# Mutating a minibinder against a PepSY domain

The target is a PepSY domain-containing protein from Caulobacteraceae.

Target sequence: MSRLVLTFAALAVLTPAIGHASSPDAWAAFQADVRAKCLAAAQAQGMKTPEVIVHPLGTEAYGVAVLREGTDKRICVYGKQSKKVELTPAT

Starting binder sequence: QEEEMKKYNEELDKLLMRLRKVLKKMREEDADKEDSKDSKKKRKELEKELRELIRKIIDFFRRFIASQ

Modelled complex:
């Protein structure tokens, strides 16, 4: 239980994930994994330093990020079970 | 409030599933190395669907952010 723990744990950044069962550390690790893998996939497709915006909640099955570099806009979908990403190609 | 978040989550999940399906089809088209007129037309249609899905998902991100 420990709503105290959740409010203590830097409140607005780590705990607002309503319905998350994981600890604040697990949530941060998940967010970092999505960011890192989506950035790597983007760089493999030739992007240099895209802005990466990770959705704070995603869905039960997916993490998701928007990547932007100039006019280039991509969606990166992260499978929570597989921990693998799929990045949209340039359009 | 809880019902709106659940509906948001369900709609986002559907958009992401559709996106994954389009990406799979595009990979299959790319792996089929035939460069016919029909193949080019199908690829164009997939690219159009992809652009629409990207726009919708970005709008969905903005909707979530605006609700904070």
């Amino acid at each position: 239980m420990s709503r105290l723990v959740l409010t203590f744990a830097a409140l607005a950044v780590l705990t607002p994930a309503i319905g998350h069962a994981s600890s604040p550390d697990a949530w941060a690790a998940f967010q970092a994994d999505v960011r890192a893998k989506c950035l790597a996939a983007a760089q493999a497709q030739g992007m240099k330093t895209p802005e990466v915006i990770v959705h704070p909640l995603g869905t039960e099955a997916y993490g998701v990020a928007v990547l932007r570099e100039g006019t280039d806009k991509r969606i990166c979908v992260y499978g929570k079970q597989s921990k693998k990403v799929e990045l949209t190609p340039a359009t | 409030q809880e019902e709106e978040m659940k509906k948001y989550n369900e709609e986002l999940d559907k958009l992401l599933m559709r996106l994954r399906k389009v990406l799979k089809k595009m990979r299959e088209e790319d792996a089929d190395k035939e460069d016919s007129k029909d193949s080019k037309k199908k690829r164009k249609e997939l690219e159009k669907e992809l652009r629409e899905l990207i726009r919708k998902i970005i709008d969905f991100f903005r909707r979530f952010i605006a609700s904070q």

Every structure and binding outcome here comes from computational prediction rather than measurement.

## 1. Binder positions 23 and 50

Problem: With the starting design as the baseline, should I expect L23->F + L50->Y to boost predicted binding?

Solution: No, expect a steep decline. In the baseline, binder L23 rests on target T88, and binder L50 covers the target's T88, P89 and T91 loop. The variant yields no reliable pose, so its contacts are unknown. Two aromatic rings may crowd this loop, though either mutation could be responsible.

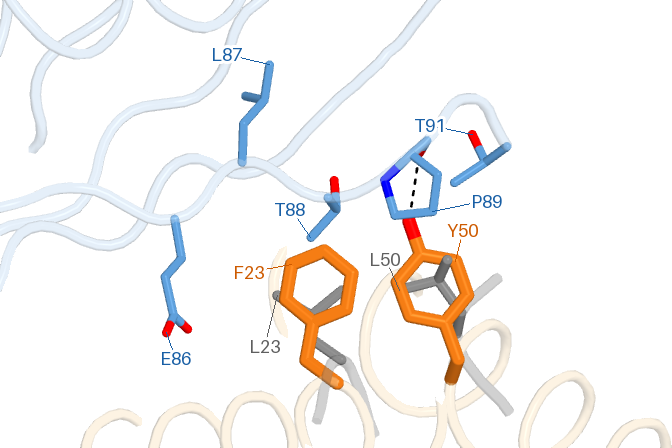
L23->F and L50->Y near target T88, P89 and T91, with old side chains gray, new ones orange and target residues blue. The close-ups each come from a single predicted structure, whose polar contacts are dashed; only those that persist from model to model count as bonds in the text.

## 2. Binder positions 12 and 51

Problem: Is L12->H + R51->L predicted to be affinity-enhancing, affinity-reducing or neutral?

Solution: Strongly affinity-reducing. Binder L12 normally lies against target H55 and T59, and binder R51 against target T91. Again the complex cannot be modelled with confidence. A polar, rigid histidine may fit poorly where leucine sits, but that is an inference.

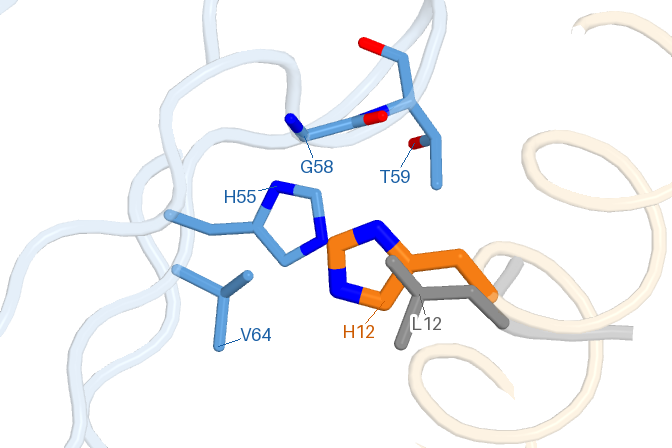
L12->H, laid onto the baseline pose, near target H55, G58, T59 and V64.

## 3. Binder positions 23, 51 and 64

Problem: Is the binder predicted to bind better with L23->V + R51->K + F64->L?

Solution: No, much worse. Binder V23 keeps target T88 and adds P89, while binder K51 still meets target T91. Binder F64 spans target H55, P56 and L57, but leucine misses L57. Losing the broad ring may matter, although such modest contact changes hardly explain so large a drop.

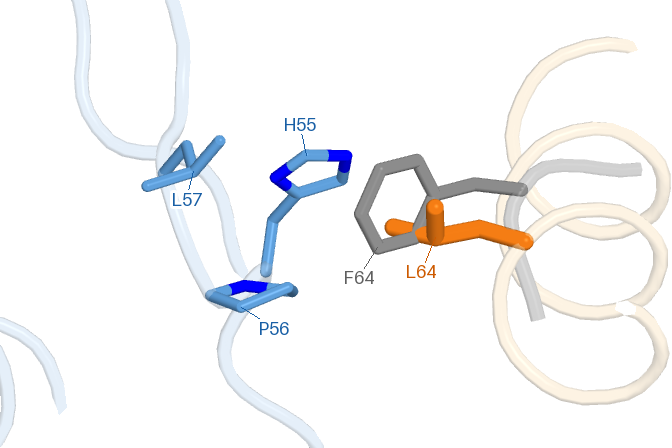
F64->L beside target H55, P56 and L57.

## 4. Binder positions 13, 50 and 62

Problem: Should I expect D13->E + L50->N + R62->E to boost predicted binding?

Solution: No, expect little change, so the baseline stays. Binder E13 retains the hydrogen bond to target T59 and reaches target Y62 and the A61 backbone. Binder E62 forms a salt bridge with target R68, where arginine had no stable partner. Binder N50, however, only grazes the loop that leucine covered. The gains and the loss may cancel.

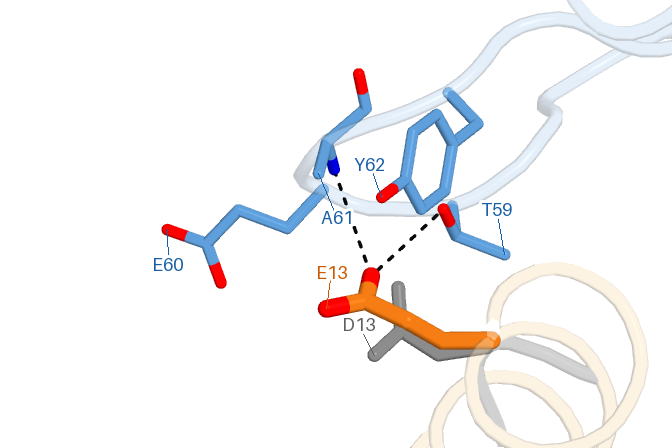
D13->E near target T59, A61 and Y62.

## 5. Binder positions 57 and 58

Problem: How would you classify the predicted effect of I57->A + I58->A on affinity: enhancing, reducing or neutral?

Solution: Reducing, by a wide margin. Binder A57 still touches target I75, but A58 scarcely reaches target V66 and K73, which isoleucine pressed against. Trimming both side chains to methyl groups probably leaves this largely hydrophobic patch of the target's strands poorly covered.

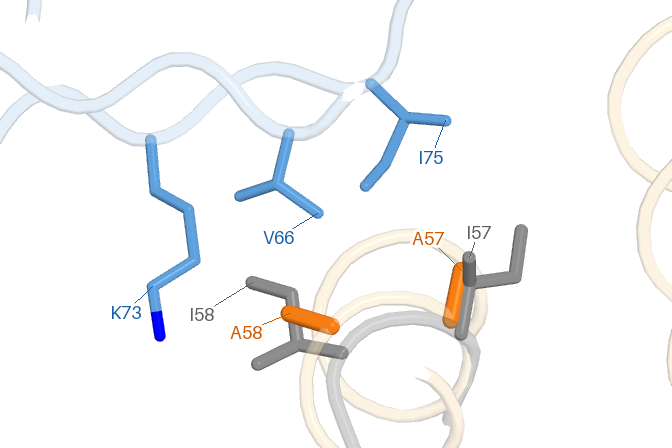
I57->A and I58->A facing target V66, K73 and I75.

## 6. Binder positions 51 and 61

Problem: Does the modelled binder hold the target better with R51->L + F61->Y?

Solution: No, far worse. Binder L51 keeps target T91. Binder Y61 retains target H55, V64 and V66 but loses A65. In the first helix, binder N9 lets go of target G58 and T59, and binder M17 of target Y62. The added hydroxyl may be awkward against nonpolar strand residues, though its effect is not isolated.

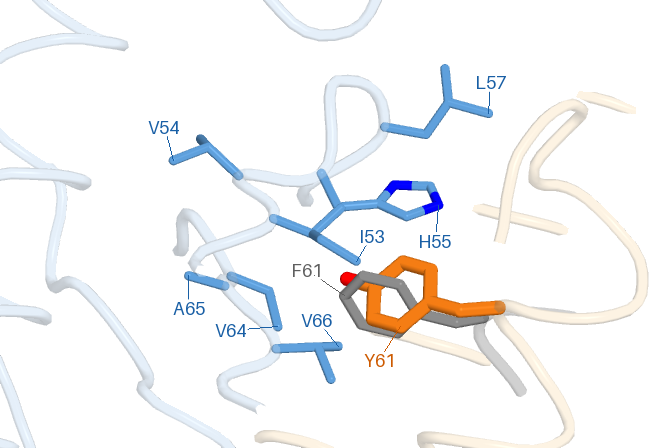
F61->Y among target H55, V64, A65 and V66.

## 7. Binder positions 27, 51 and 64

Problem: Should I expect stronger predicted binding from R27->H + R51->H + F64->T?

Solution: No, expect a sharp fall. Binder H27 loses arginine's salt bridge to target E86, and binder H51 hardly meets target T91. Binder T64 merely brushes target H55, leaving P56 and L57. All three side chains are smaller than before, and their combined loss of reach plausibly explains the result.

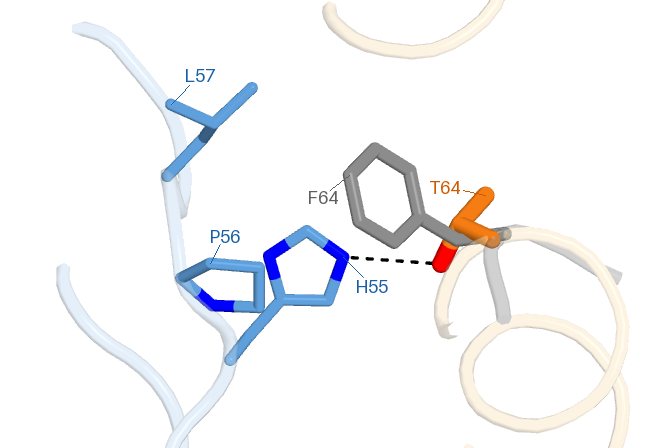
F64->T near target H55, P56 and L57.

## 8. Binder positions 9 and 17

Problem: Would you predict N9->Q + M17->R to be affinity-enhancing, affinity-reducing or neutral?

Solution: Affinity-enhancing, and this variant becomes the baseline. Binder Q9 preserves the hydrogen bond to the target G58 backbone but gives up packing on T59. Binder R17 lies against target Y62, as methionine did, and binder L12 gains target G58. Arginine can suit a tyrosine neighbour by offering both a flat charged group and hydrogen bond donors, but neither mutation can be credited alone.

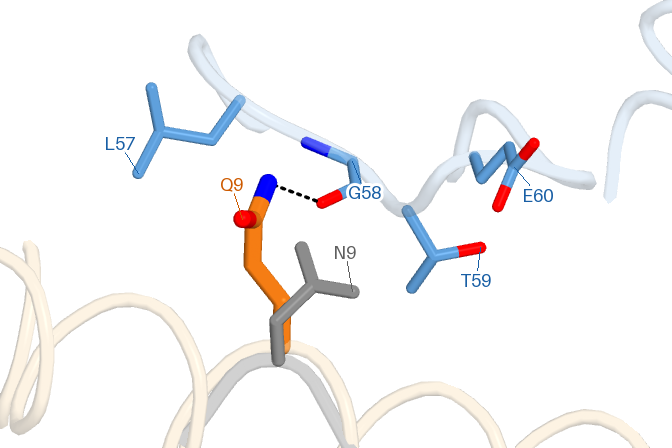
N9->Q beside target G58 and T59.

## 9. Binder positions 54, 61 and 62

Problem: Is binding predicted to be better with I54->V + F61->V + R62->L?

Solution: Yes, better, and all three mutations join Q9 and R17 in the baseline. Binder V54 keeps target T88 but releases I75. Binder V61 keeps target H55 and V66 but releases V64 and A65. Binder L62 now packs against target I53, where arginine made no lasting contact. Smaller side chains and a new hydrophobic contact may together let the second helix sit more comfortably.

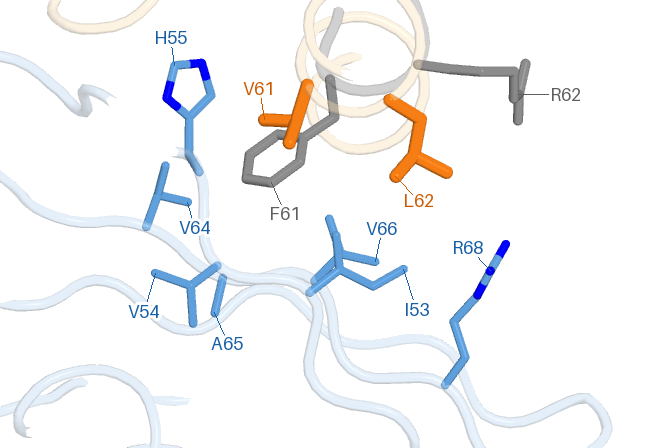
F61->V and R62->L near target I53, H55, V64 and V66.

## 10. Binder positions 20, 23 and 54

Problem: Should I expect R20->W + L23->S + V54->T to boost predicted binding?

Solution: No, expect a large decline. Binder W20 spreads over more target residues, including K84 and V85, but sacrifices arginine's hydrogen bond to target Y62 and salt bridge to E86. Binder S23 leaves target T88 to hydrogen-bond with E86, and binder T54 adds target I75 and T91. Binder R17 also loses a hydrogen bond it makes to target Y62 in the current baseline. Wider contact apparently cannot replace the lost interactions.

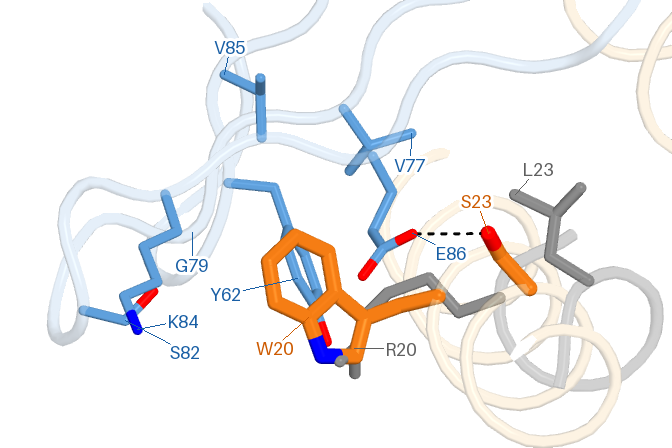
R20->W and L23->S near target Y62, V77, K84, V85 and E86.

## 11. Binder positions 23, 58 and 64

Problem: Is the expected effect of L23->F + I58->L + F64->N affinity-enhancing, affinity-reducing or neutral?

Solution: Markedly affinity-reducing. Binder F23 extends from target T88 to E86 and L87, while binder L58 keeps isoleucine's partners, target V66, K73 and I75. Binder N64 trades the ring's packing across the target's H55 to L57 loop for a hydrogen bond to H55. That trade is a plausible cause, though F23 also appeared in an earlier decline.

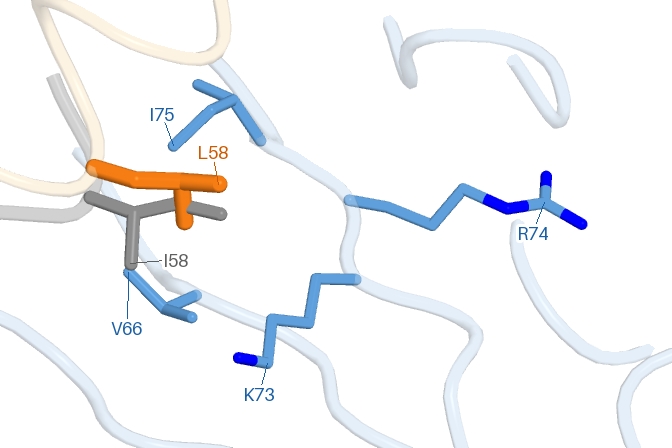
I58->L against target V66, K73 and I75.

## 12. Binder positions 12 and 19

Problem: Is the binder expected to bind better with L12->S + L19->I?

Solution: No, much worse. Binder L12 covers target H55, G58 and T59, whereas serine only skims T59. Binder I19 loosens leucine's hold on target I75 and T88. Binder Y8 also loses its hydrogen bond to target H55. A small polar residue at position 12 probably leaves a gap beneath the first helix.

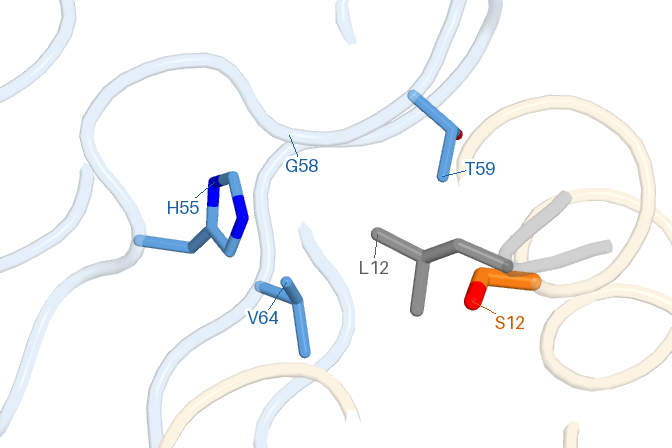
L12->S near target H55, G58 and T59.

## 13. Binder positions 12, 13 and 23

Problem: Should I expect a predicted gain in binding from L12->P + D13->V + L23->M?

Solution: No, expect a major loss. Binder P12 makes only faint contact with target T59, and binder V13 cannot keep aspartate's hydrogen bond to it. Binder M23 stays on target T88. Binder Y8 and Q9 lose their hydrogen bonds to target H55 and G58. Proline lacks a backbone NH and may distort the helix.

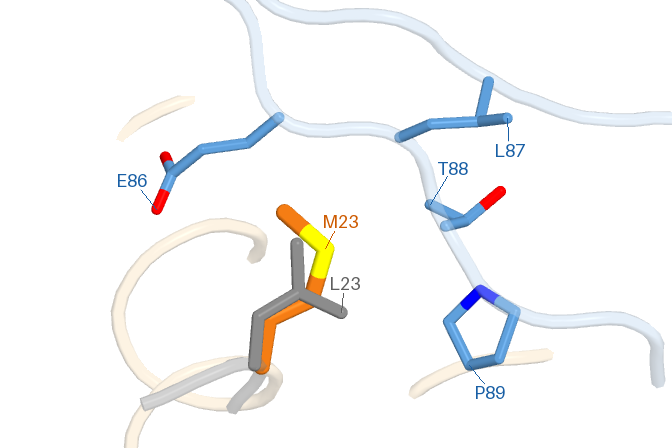
L23->M near target E86, L87, T88 and P89.

## 14. Binder positions 9, 51 and 64

Problem: How does Q9->F + R51->S + F64->Y classify for predicted affinity: enhancing, reducing or neutral?

Solution: Neutral, so it is not adopted. Binder F9 replaces a backbone hydrogen bond with packing on target H55, L57 and G58. Binder S51 nearly loses target T91, suggesting that contact is dispensable. Binder Y64 holds target H55 and P56 without L57, just as leucine did in variant 3. The aromatic ring may therefore matter more than reaching L57.

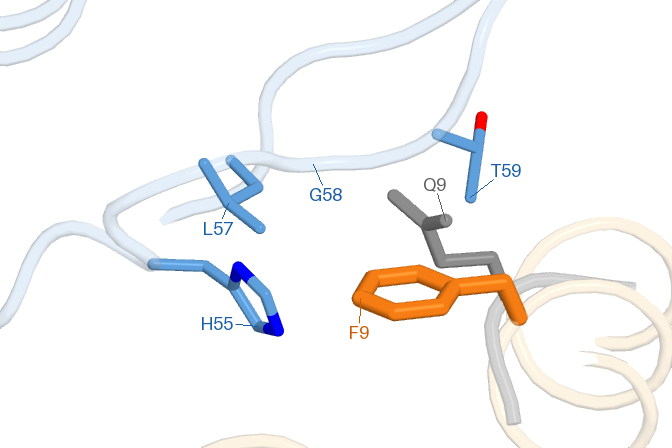
Q9->F beside target H55, L57 and G58.

## 15. Binder positions 26, 27 and 58

Problem: Does the binder bind better in the model with M26->F + R27->M + I58->H?

Solution: No, about the same, and the baseline stands. Binder F26 settles on target P89, which methionine only grazed. Binder M27 drops the salt bridge to target E86, and binder H58 keeps target V66 and K73 but loses I75. The ring against proline may offset these losses, or they may simply cost little.

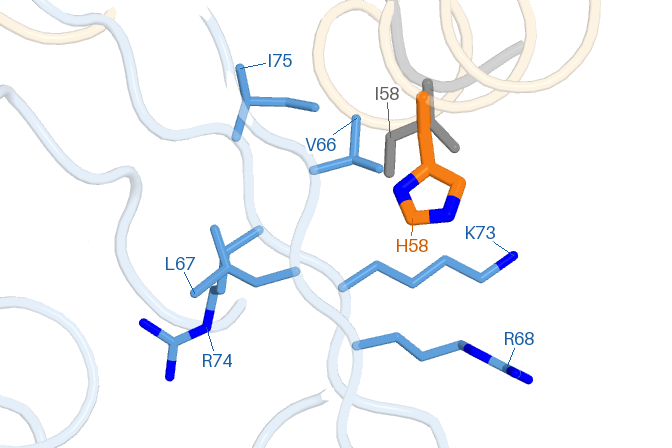
I58->H near target V66, K73 and I75.

## 16. Binder positions 9, 19 and 62

Problem: Should I expect Q9->E + L19->V + L62->S to boost predicted binding?

Solution: No, expect no real change, so the baseline is kept. Binder E9 shifts its backbone hydrogen bond from target G58 to E60 and packs on T59. Binder V19 has only a weak hold on target V77 and T88, and binder S62 leaves target I53. This tolerance suggests that the L62 contact alone does not explain variant 9.

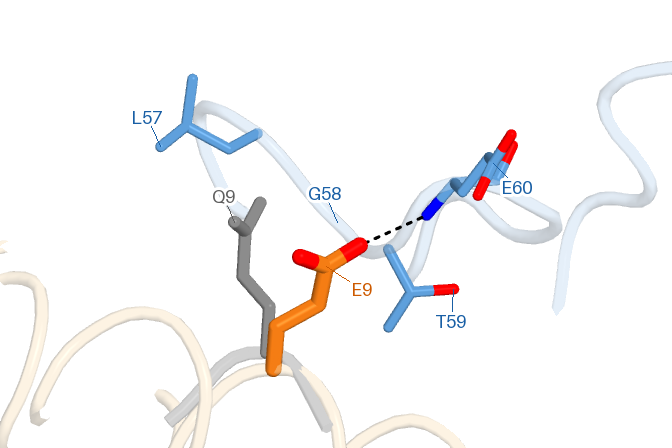
Q9->E near target G58, T59 and E60.

## 17. Binder positions 23 and 64

Problem: Is L23->R + F64->L modelled as affinity-enhancing, affinity-reducing or neutral?

Solution: Strongly affinity-reducing. Binder R23 just skirts target L87, T88 and P89, where leucine sat firmly on T88. Binder L64 keeps target L57 but loses H55 and P56. Binder R17 also loses its hydrogen bond to target Y62. Packing thins at both ends of the interface, and either end could account for the drop.

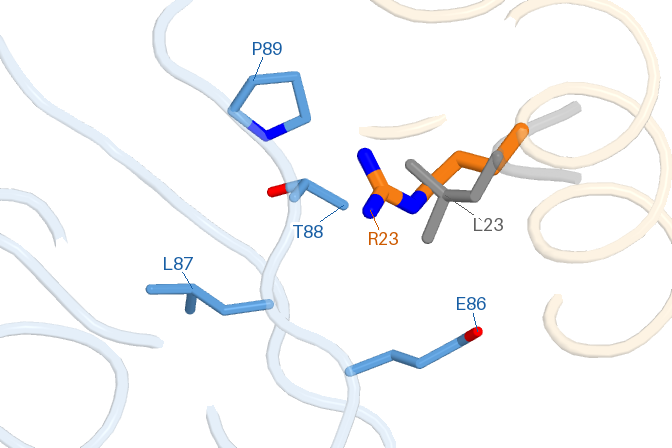
L23->R near target L87, T88 and P89.

## What this target wants from a binder

The best design by predicted binding is variant 9, carrying N9->Q + M17->R + I54->V + F61->V + R62->L.

Final binder sequence: QEEEMKKYQEELDKLLRRLRKVLKKMREEDADKEDSKDSKKKRKELEKELRELVRKIIDFVLRFIASQ

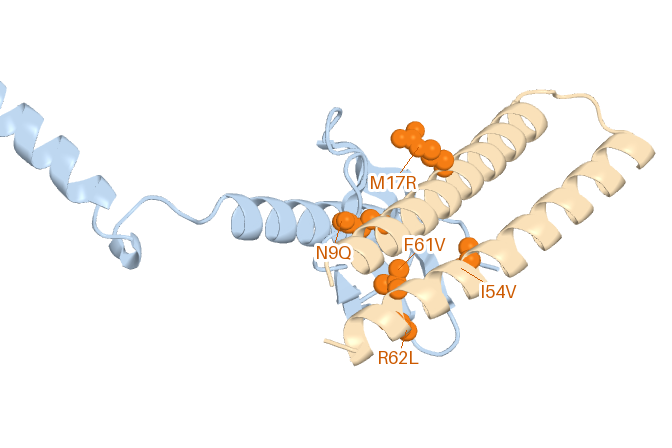
The whole final complex, with the target pale blue, the binder pale orange and side chains that differ from the start as orange spheres.

Because mutations always come in groups, these preferences are inferences. On the binder's first helix, the predictions favor L12 against target H55, G58 and T59, and L23 against target T88. Every variant replacing either falls sharply. They also favor polar partners nearby: binder Y8 for target H55, an acidic residue at binder position 13 for target T59, and binder R17 and R20 for target Y62, with R20 also pairing with target E86.

On the second helix, the predictions favor an aromatic ring at position 64 over target H55 and P56. They favor compact hydrophobic residues at binder positions 54 and 61, and enough bulk at 57 and 58 to cover target V66, K73 and I75. Binder positions 9, 27, 50, 51 and 62 look more forgiving, since each changes in at least one variant with no predicted loss.

The predictions argue against stripping binder positions 57 and 58 to alanine, putting proline in the first helix, placing tyrosine at 61, removing the ring at 64, or trading R20's polar interactions for a larger hydrophobic footprint.